A minibinder against invasion protein IalB

The starting design is a helical minibinder of 63 residues that lies across strands and loops of its target, invasion protein IalB from Methylovirgula. Nothing here is measured: every structure and every outcome is computed.

Target sequence: MSVRVLFPACLLIAGLTAPVWAETANPPPDAAKPEKHEKLELRPGVTSKGYGSWSLRCEAGHTEGAARTCEVSETVETESGKPVAKISVGRHNPSDPLSIIVILPTNVSFPSTVHIRTDNDDKWGLELEWQRCIPGACIASADLSPATVAHWSNLDTAGKIVFRDAAGDEVGLPMSLRGFGNAYEAFNK

Starting binder: MKYKPKNEKQKKYYDLYYKVMDDFYSGKGNIKDVEELLELIEDLGYDNAKEFFEEYLEELKKQ

Modelled complex:
Amino acid sequence: MSVRVLFPACLLIAGLTAPVWAETANPPPDAAKPEKHEKLELRPGVTSKGYGSWSLRCEAGHTEGAARTCEVSETVETESGKPVAKISVGRHNPSDPLSIIVILPTNVSFPSTVHIRTDNDDKWGLELEWQRCIPGACIASADLSPATVAHWSNLDTAGKIVFRDAAGDEVGLPMSLRGFGNAYEAFNK
Amino acid sequence: MKYKPKNEKQKKYYDLYYKVMDDFYSGKGNIKDVEELLELIEDLGYDNAKEFFEEYLEELKKQ
């Protein structure tokens, strides 16, 4: 298998955009550079809509009878507009519990975890476990409980994605819950 | 809200990382950019993140 095979092609476009929960069905597609896809426009069955800091992206099923697959996501950028993390919420199958993933560049260390903190006392935060690294990205995941979804859906506050970088230092990336509830409501329809 | 890198070298790392990876997946690799990224990786102490870029640099030089 070549390193140039296009499961990493998702990274060609976005760097950090491939949704883990759908990866087994959909290796390439995603747009790290979203401005370009509107000009090409011709992916039938793909929709995308923004909700505050979050967006809902859905694709039609690729096989007969396959359901649409959707993700609710937020991309964290540097001040220069470069992606440094993606948070994605979705389901592997329609009957599965929700999962959340964080996708980071490879400047991470092991052993460690990725932590999402959404409040000062960290009551509604999450610990995500590393799953794998591919060229250009490392992916951590956790289950996302209905209680956490309900709580996050009532917030519009800033939070943080906290990880240990490859030098061993803690890094806190800003993230926002603004619009998560609206995006998730649309995800369920 | 945007992430503000800790220092100028980390900012350069993230800016260049995106370009290098986009080029890698587009098949448009640039030896100078990969060499610069490896220098930044060393300067930042990200040594455990070097192997992919070292192998990539080797592949580019064979062309």

The binder's N-terminal loop runs along a target strand, with Y3 hydrogen-bonded, backbone to backbone, to target E77 and E79. Its first helix sets Y13, Y14 and Y17 against the target loop from P105 to N107. Farther along the binder, Y46 reaches target D165 and F52 rests on target P135. Each variant is compared with its parent sequence, the best design up to that point.

The first variant carries Y18V, in helix 1, where the tyrosine lies against target K82 and P83. Against the parent sequence, Y18V is predicted to win on binding, and it is carried forward. The valine touches target T78, K82 and V84, and the pose shifts. Binder M1 gains backbone hydrogen bonds with target T75 and E77, while binder K2 gives up its salt bridge with E77. The compact side chain may let the binder settle so that its N-terminus pairs better with the target strand.

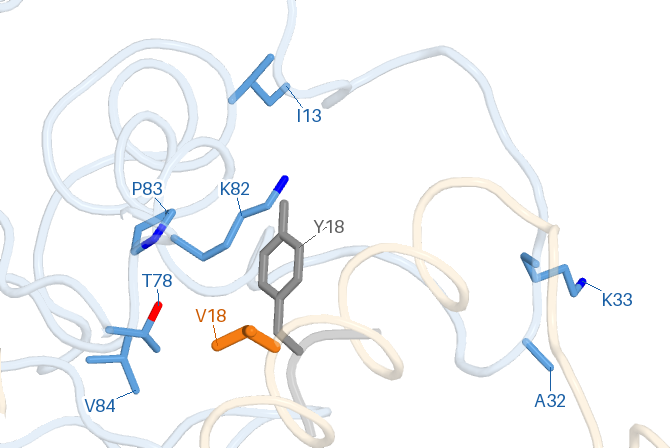
Y18V near target T78, K82, P83 and V84, with the old side chain in gray, the new one in orange and target residues in blue. Each close-up shows one of several predicted models, with close polar atoms joined by dashes; some don't hold up in repeat predictions, and the text doesn't count them.

K2Y+F53L replaces a loop lysine that touches target E79 and bonds to its backbone, along with a helix 3 phenylalanine that grazes target T106. Provided both mutations are present, the binder's hold is expected to loosen greatly. No reliable bound structure emerges. The lysine's contacts or the phenylalanine's support of the fold could be at stake, but the two cannot be separated.

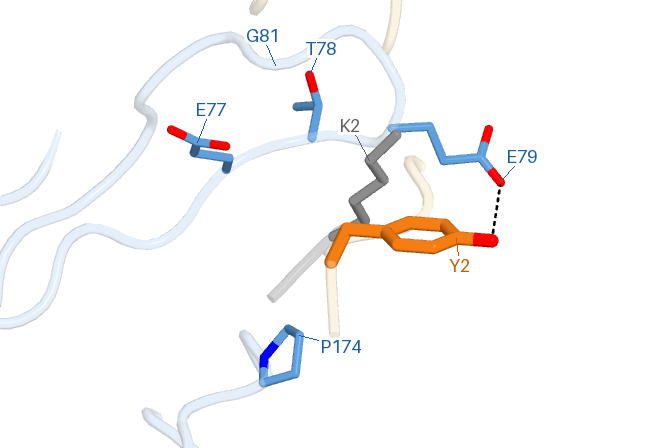
K2Y beside target E77, T78, E79 and P174.

V18L+G45L lengthens the valine lying against target T78, K82 and V84 and adds a side chain to a loop glycine at the edge of target A166 and A167. It would seem that the pair leaves predicted affinity much lower, with no dependable placement of the binder. Leucine might crowd the interface at position 18 or strain the loop at position 45, though neither mutation is tested alone.

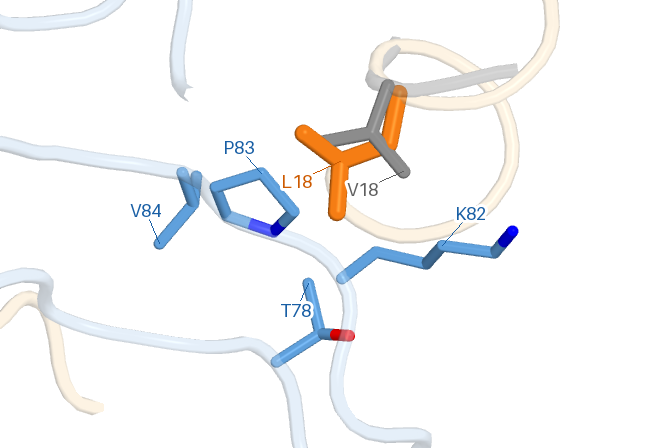
V18L with target T78, K82, P83 and V84.

F52N puts a small amide in place of the helix 3 ring that rests on target P135. The binder bearing F52N is predicted to underperform the parent sequence. The asparagine touches target F7 instead, and among other rearrangements binder Y46 loses its hydrogen bond to target D165. Aromatic faces stack well on proline, and giving up that fit is a plausible cost.

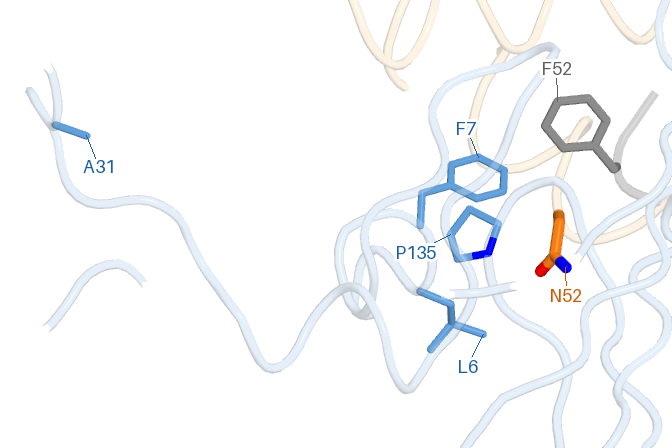
F52N with target L6, F7 and P135.

G45E introduces an acid at the loop glycine that brushes target A166 and A167. The model suggests that G45E leaves affinity about where it was, and the mutation is not kept. Glutamate makes the same faint contact, so this position apparently can accept a side chain without drawing any benefit from a carboxylate.

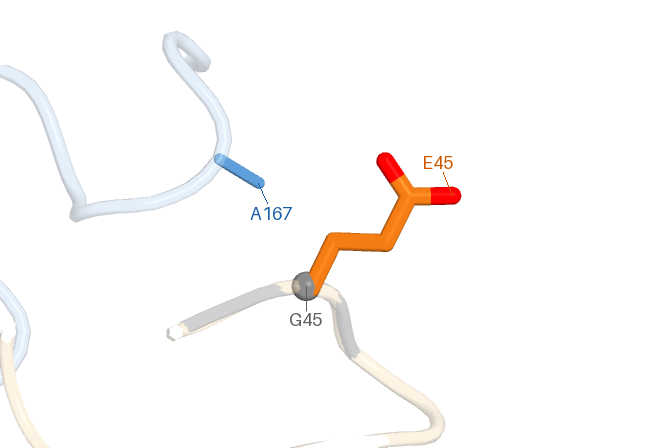
G45E next to target A167.

Consider Y13L, which replaces a helix 1 tyrosine lying against target N107. Relative to the parent sequence, computed affinity is sharply lowered, and the binder's position becomes uncertain. Leucine is hydrophobic but lacks the flat face and reach of tyrosine, which may be needed to cover the target's asparagine.

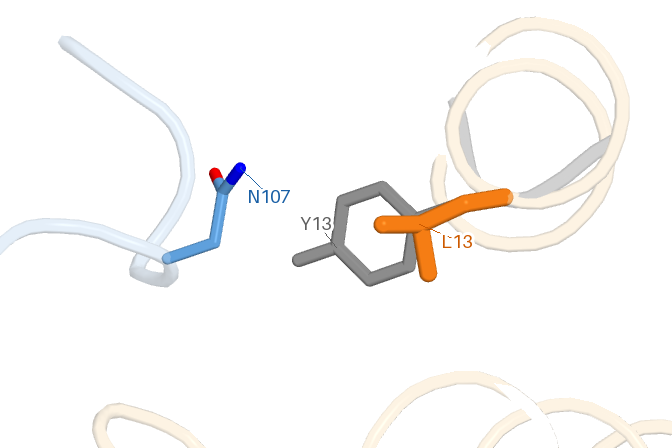
Y13L next to target N107.

Y13S+D47I removes the same ring from target N107 and changes a helix 3 aspartate that only skims target A166. Against the parent sequence, the pair likely loses heavily on predicted binding. No trustworthy pose is found. The result agrees with a need for the ring at position 13, although losing an aspartate near the start of a helix, where it often stabilizes the fold, could contribute.

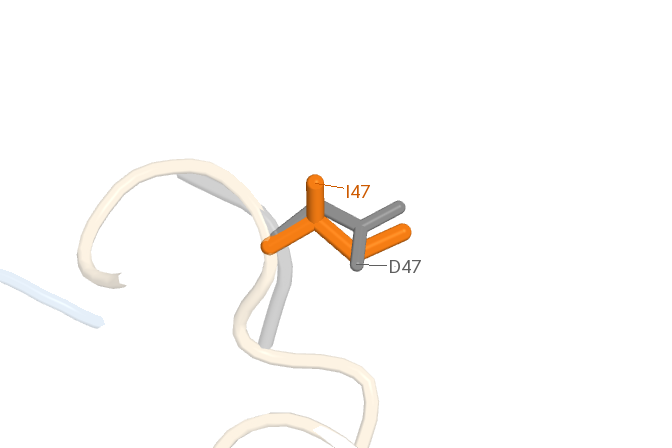
D47I, with no target residue close enough to be drawn.

N48S shortens a helix 3 asparagine that hydrogen-bonds to the backbone of target V108. With N48S present, the modelled hold on the target loosens greatly. Yet serine keeps that bond, and the only loss elsewhere is the contact of binder K4 with target E79. The contacts do not explain so large a drop.

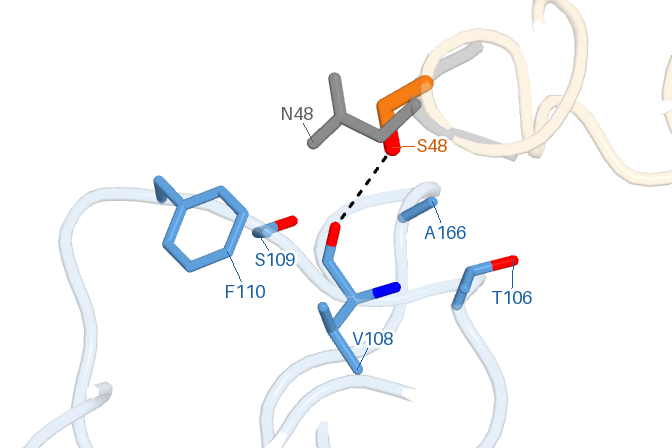
N48S with target T106, V108, S109 and F110.

Y46E alters the loop tyrosine that nestles against target N107, D165, A166 and A167 and hydrogen-bonds to D165. It would seem from the calculation that Y46E leaves affinity far lower. The complex is too uncertain for contacts to be read. Glutamate removes the ring and its hydroxyl donor and would bring a negative charge toward the target's aspartate, probably a poor exchange in each respect.

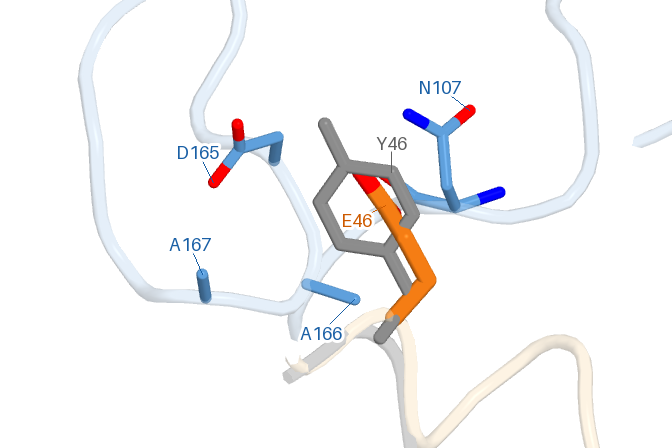
Y46E with target N107, D165, A166 and A167.

Y14H+F24Q changes two aromatic residues of helix 1. Binder Y14 covers target V84, P105 and N107 and bonds to N107, whereas binder F24 hardly reaches target P135. The binder bearing both mutations falls far short of the parent sequence in predicted binding and has no well-defined pose. Histidine may be too short and polar to stand in for Y14, but F24Q could also disturb the binder's own packing.

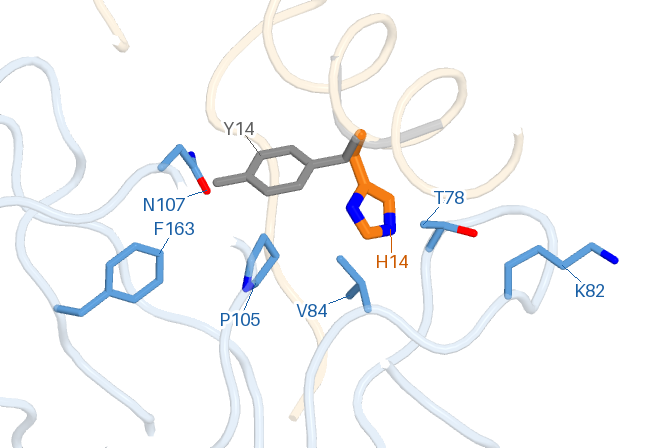
Y14H among target T78, V84, P105, N107 and F163.

L44F enlarges a helix 2 leucine that makes only glancing contact with target A167. The model suggests that L44F leaves affinity much lower than before, and it cannot place the binder with confidence. So slight an original contact explains little; the ring may instead upset the helices or the nearby loop that presents binder Y46.

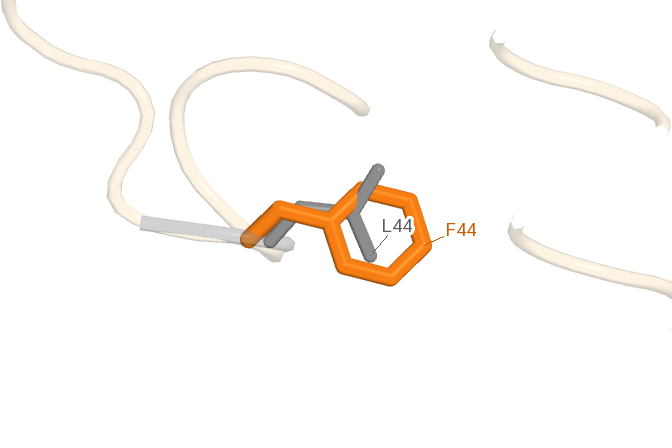
L44F, with no target residue near enough to appear.

Consider N48Q, which adds a methylene to the asparagine bonded to the backbone of target V108. Relative to the parent sequence, predicted affinity is greatly lowered. Glutamine lies against target S109 without making that bond, and binder Y46 loses its bond to target D165, although some contacts form elsewhere. Since serine also fares badly while keeping the V108 bond, the site seems to prefer the particular length and shape of asparagine.

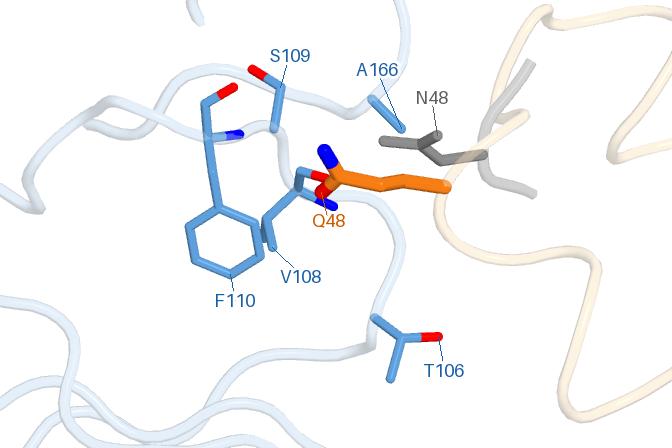
N48Q with target T106, V108, S109 and F110.

Y3M replaces the loop tyrosine that lies on target V171, L173 and P174 while its backbone pairs with target E77. Against the parent sequence, Y3M is expected to lose by a wide margin on binding, and no convincing pose results. Methionine could make the same backbone bond, which suggests that the rigid ring on this hydrophobic patch helps hold the N-terminus in place.

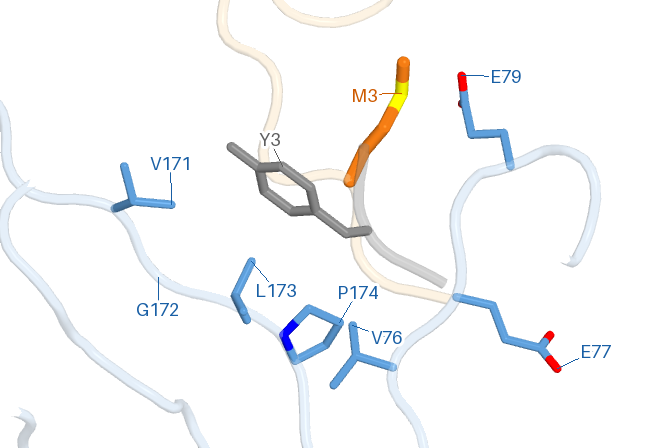
Y3M with target E77, V171, L173 and P174.

A49S adds a hydroxyl to a helix 3 alanine in contact with target N107. Provided A49S is present, the binder's hold is predicted to tighten, and Y18V+A49S becomes the parent sequence. Serine lies against target T106, with no new hydrogen bond evident. A polar side chain may suit this polar loop better than a methyl group, though the contacts offer only a partial explanation.

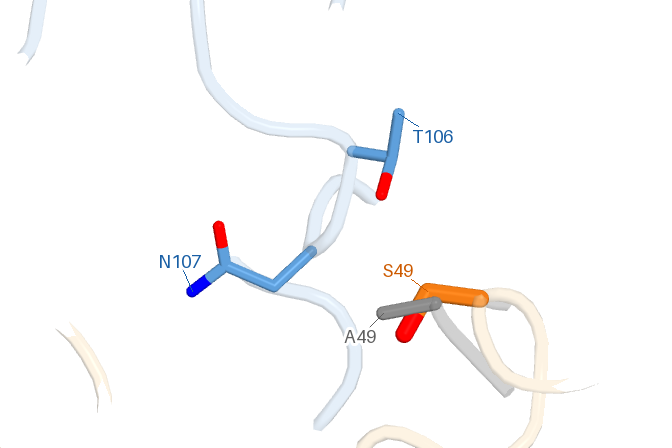
A49S beside target T106 and N107.

Y17D+M21R puts two charges on helix 1. Binder Y17 rests on target P105 and G136 and bonds to the backbones of target T106 and G136, while binder M21 also touches G136. It would seem that the pair leaves computed affinity far lower, with the bound arrangement unresolved. Burying charges against proline and glycine is probably costly, as is losing the tyrosine's bonds, but each mutation's share is unknown.

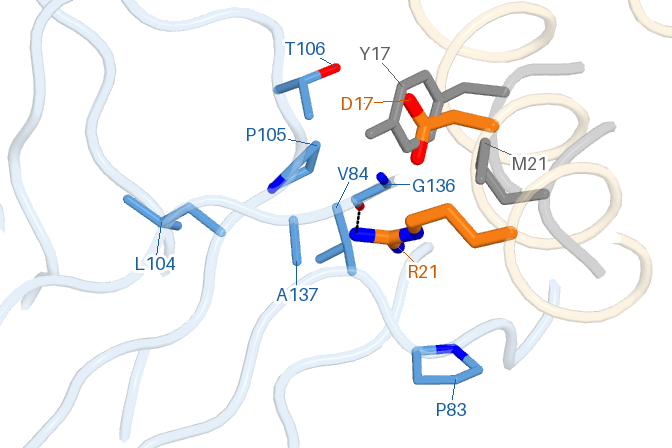
Y17D+M21R with target P105, T106, G136 and A137.

F52L exchanges the ring on target P135 for a branched aliphatic side chain. The binder bearing F52L underperforms the parent sequence in modelled binding. Leucine still touches the proline, and binder K6 gains a salt bridge with target D169. Taken with F52N, this suggests that hydrophobic contact alone is not enough and that the proline is better matched by an aromatic face.

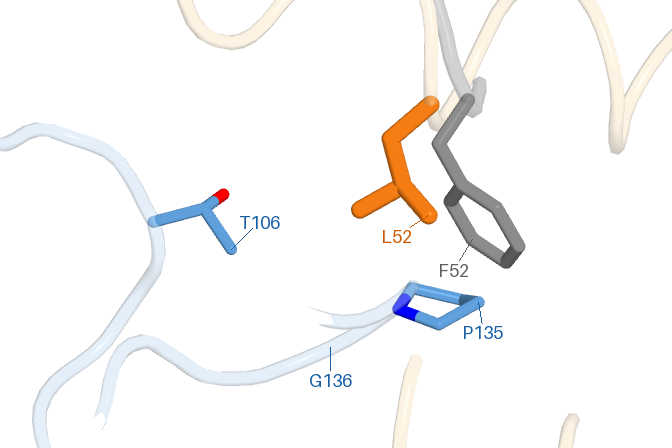
F52L with target T106, P135 and G136.

Y3H+S26A changes the tyrosine on target V171, L173 and P174, together with a helix 1 serine that has no steady contact with the target. The model suggests that the pair leaves affinity much lower than before, and it gives no secure pose. Y3H is the likelier cause, given the result with methionine and the smaller, more polar ring of histidine, but an effect of S26A is not excluded.

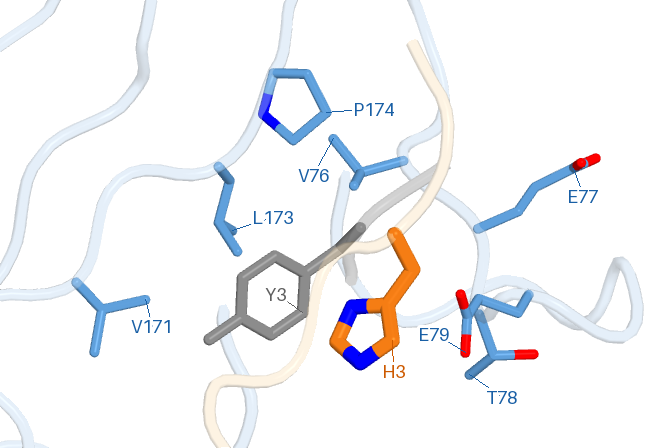
Y3H with target E77, V171, L173 and P174.

Consider N7T+S49Q, which changes a loop asparagine with no lasting target contact and the serine lying against target T106. Relative to the parent sequence, predicted affinity is raised, and both mutations are kept. Binder T7 still makes no steady contact, while Q49 hydrogen-bonds to target T106 and touches both T106 and N107. Binder D15 gains bonds to target T78 and S80, and binder N48 to the backbone of target T106. The longer polar reach of glutamine is a plausible reason, although N7T may contribute by shaping its loop.

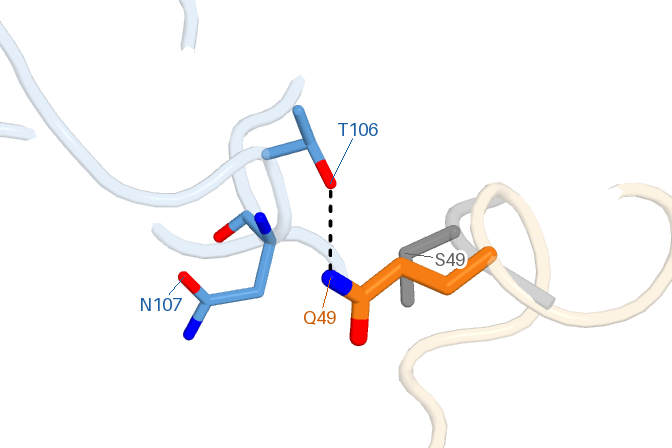
S49Q beside target T106 and N107.

The best design overall is N7T+Y18V+A49Q relative to the start. It is predicted to bind far better than the starting design, and its interface is modelled with confidence.

Final binder: MKYKPKTEKQKKYYDLYVKVMDDFYSGKGNIKDVEELLELIEDLGYDNQKEFFEEYLEELKKQ

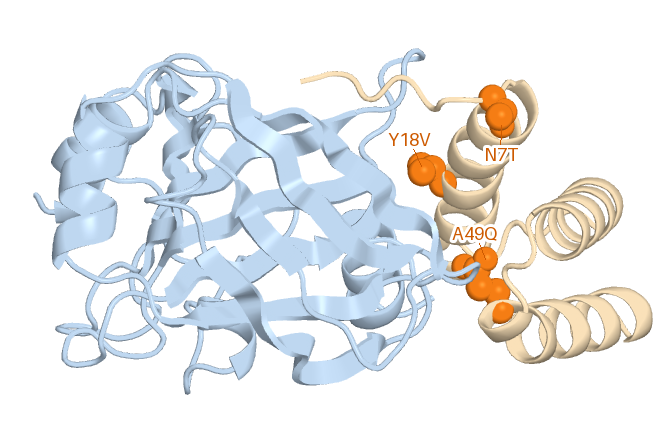
The whole final complex, with the target in pale blue, the binder in pale orange and the side chains that differ from the start as orange spheres.

The predictions favor a binder that pairs its N-terminal backbone with target T75 and E77 and spreads aromatic side chains over the neighboring surface. Tyrosine is preferred at binder position 3 for target V171, L173 and P174, at 13 for target N107, and at 46 for target D165 to A167, with phenylalanine at 52 for target P135. Binder Y14 and Y17 also appear central, combining contact with target P105 and hydrogen bonds to its loop, though neither is mutated alone.

Around those rings, the predictions favor a compact valine at binder position 18, facing target K82 and V84, and asparagine at 48, facing the backbone of target V108. At 49 they favor a polar residue beside target T106, with glutamine doing best in the company of N7T. They argue against trading the interface rings for aliphatic, small polar or charged side chains, bringing an acid toward target D165, shortening or lengthening binder N48, and enlarging binder L44 to phenylalanine, even though that leucine scarcely meets the target.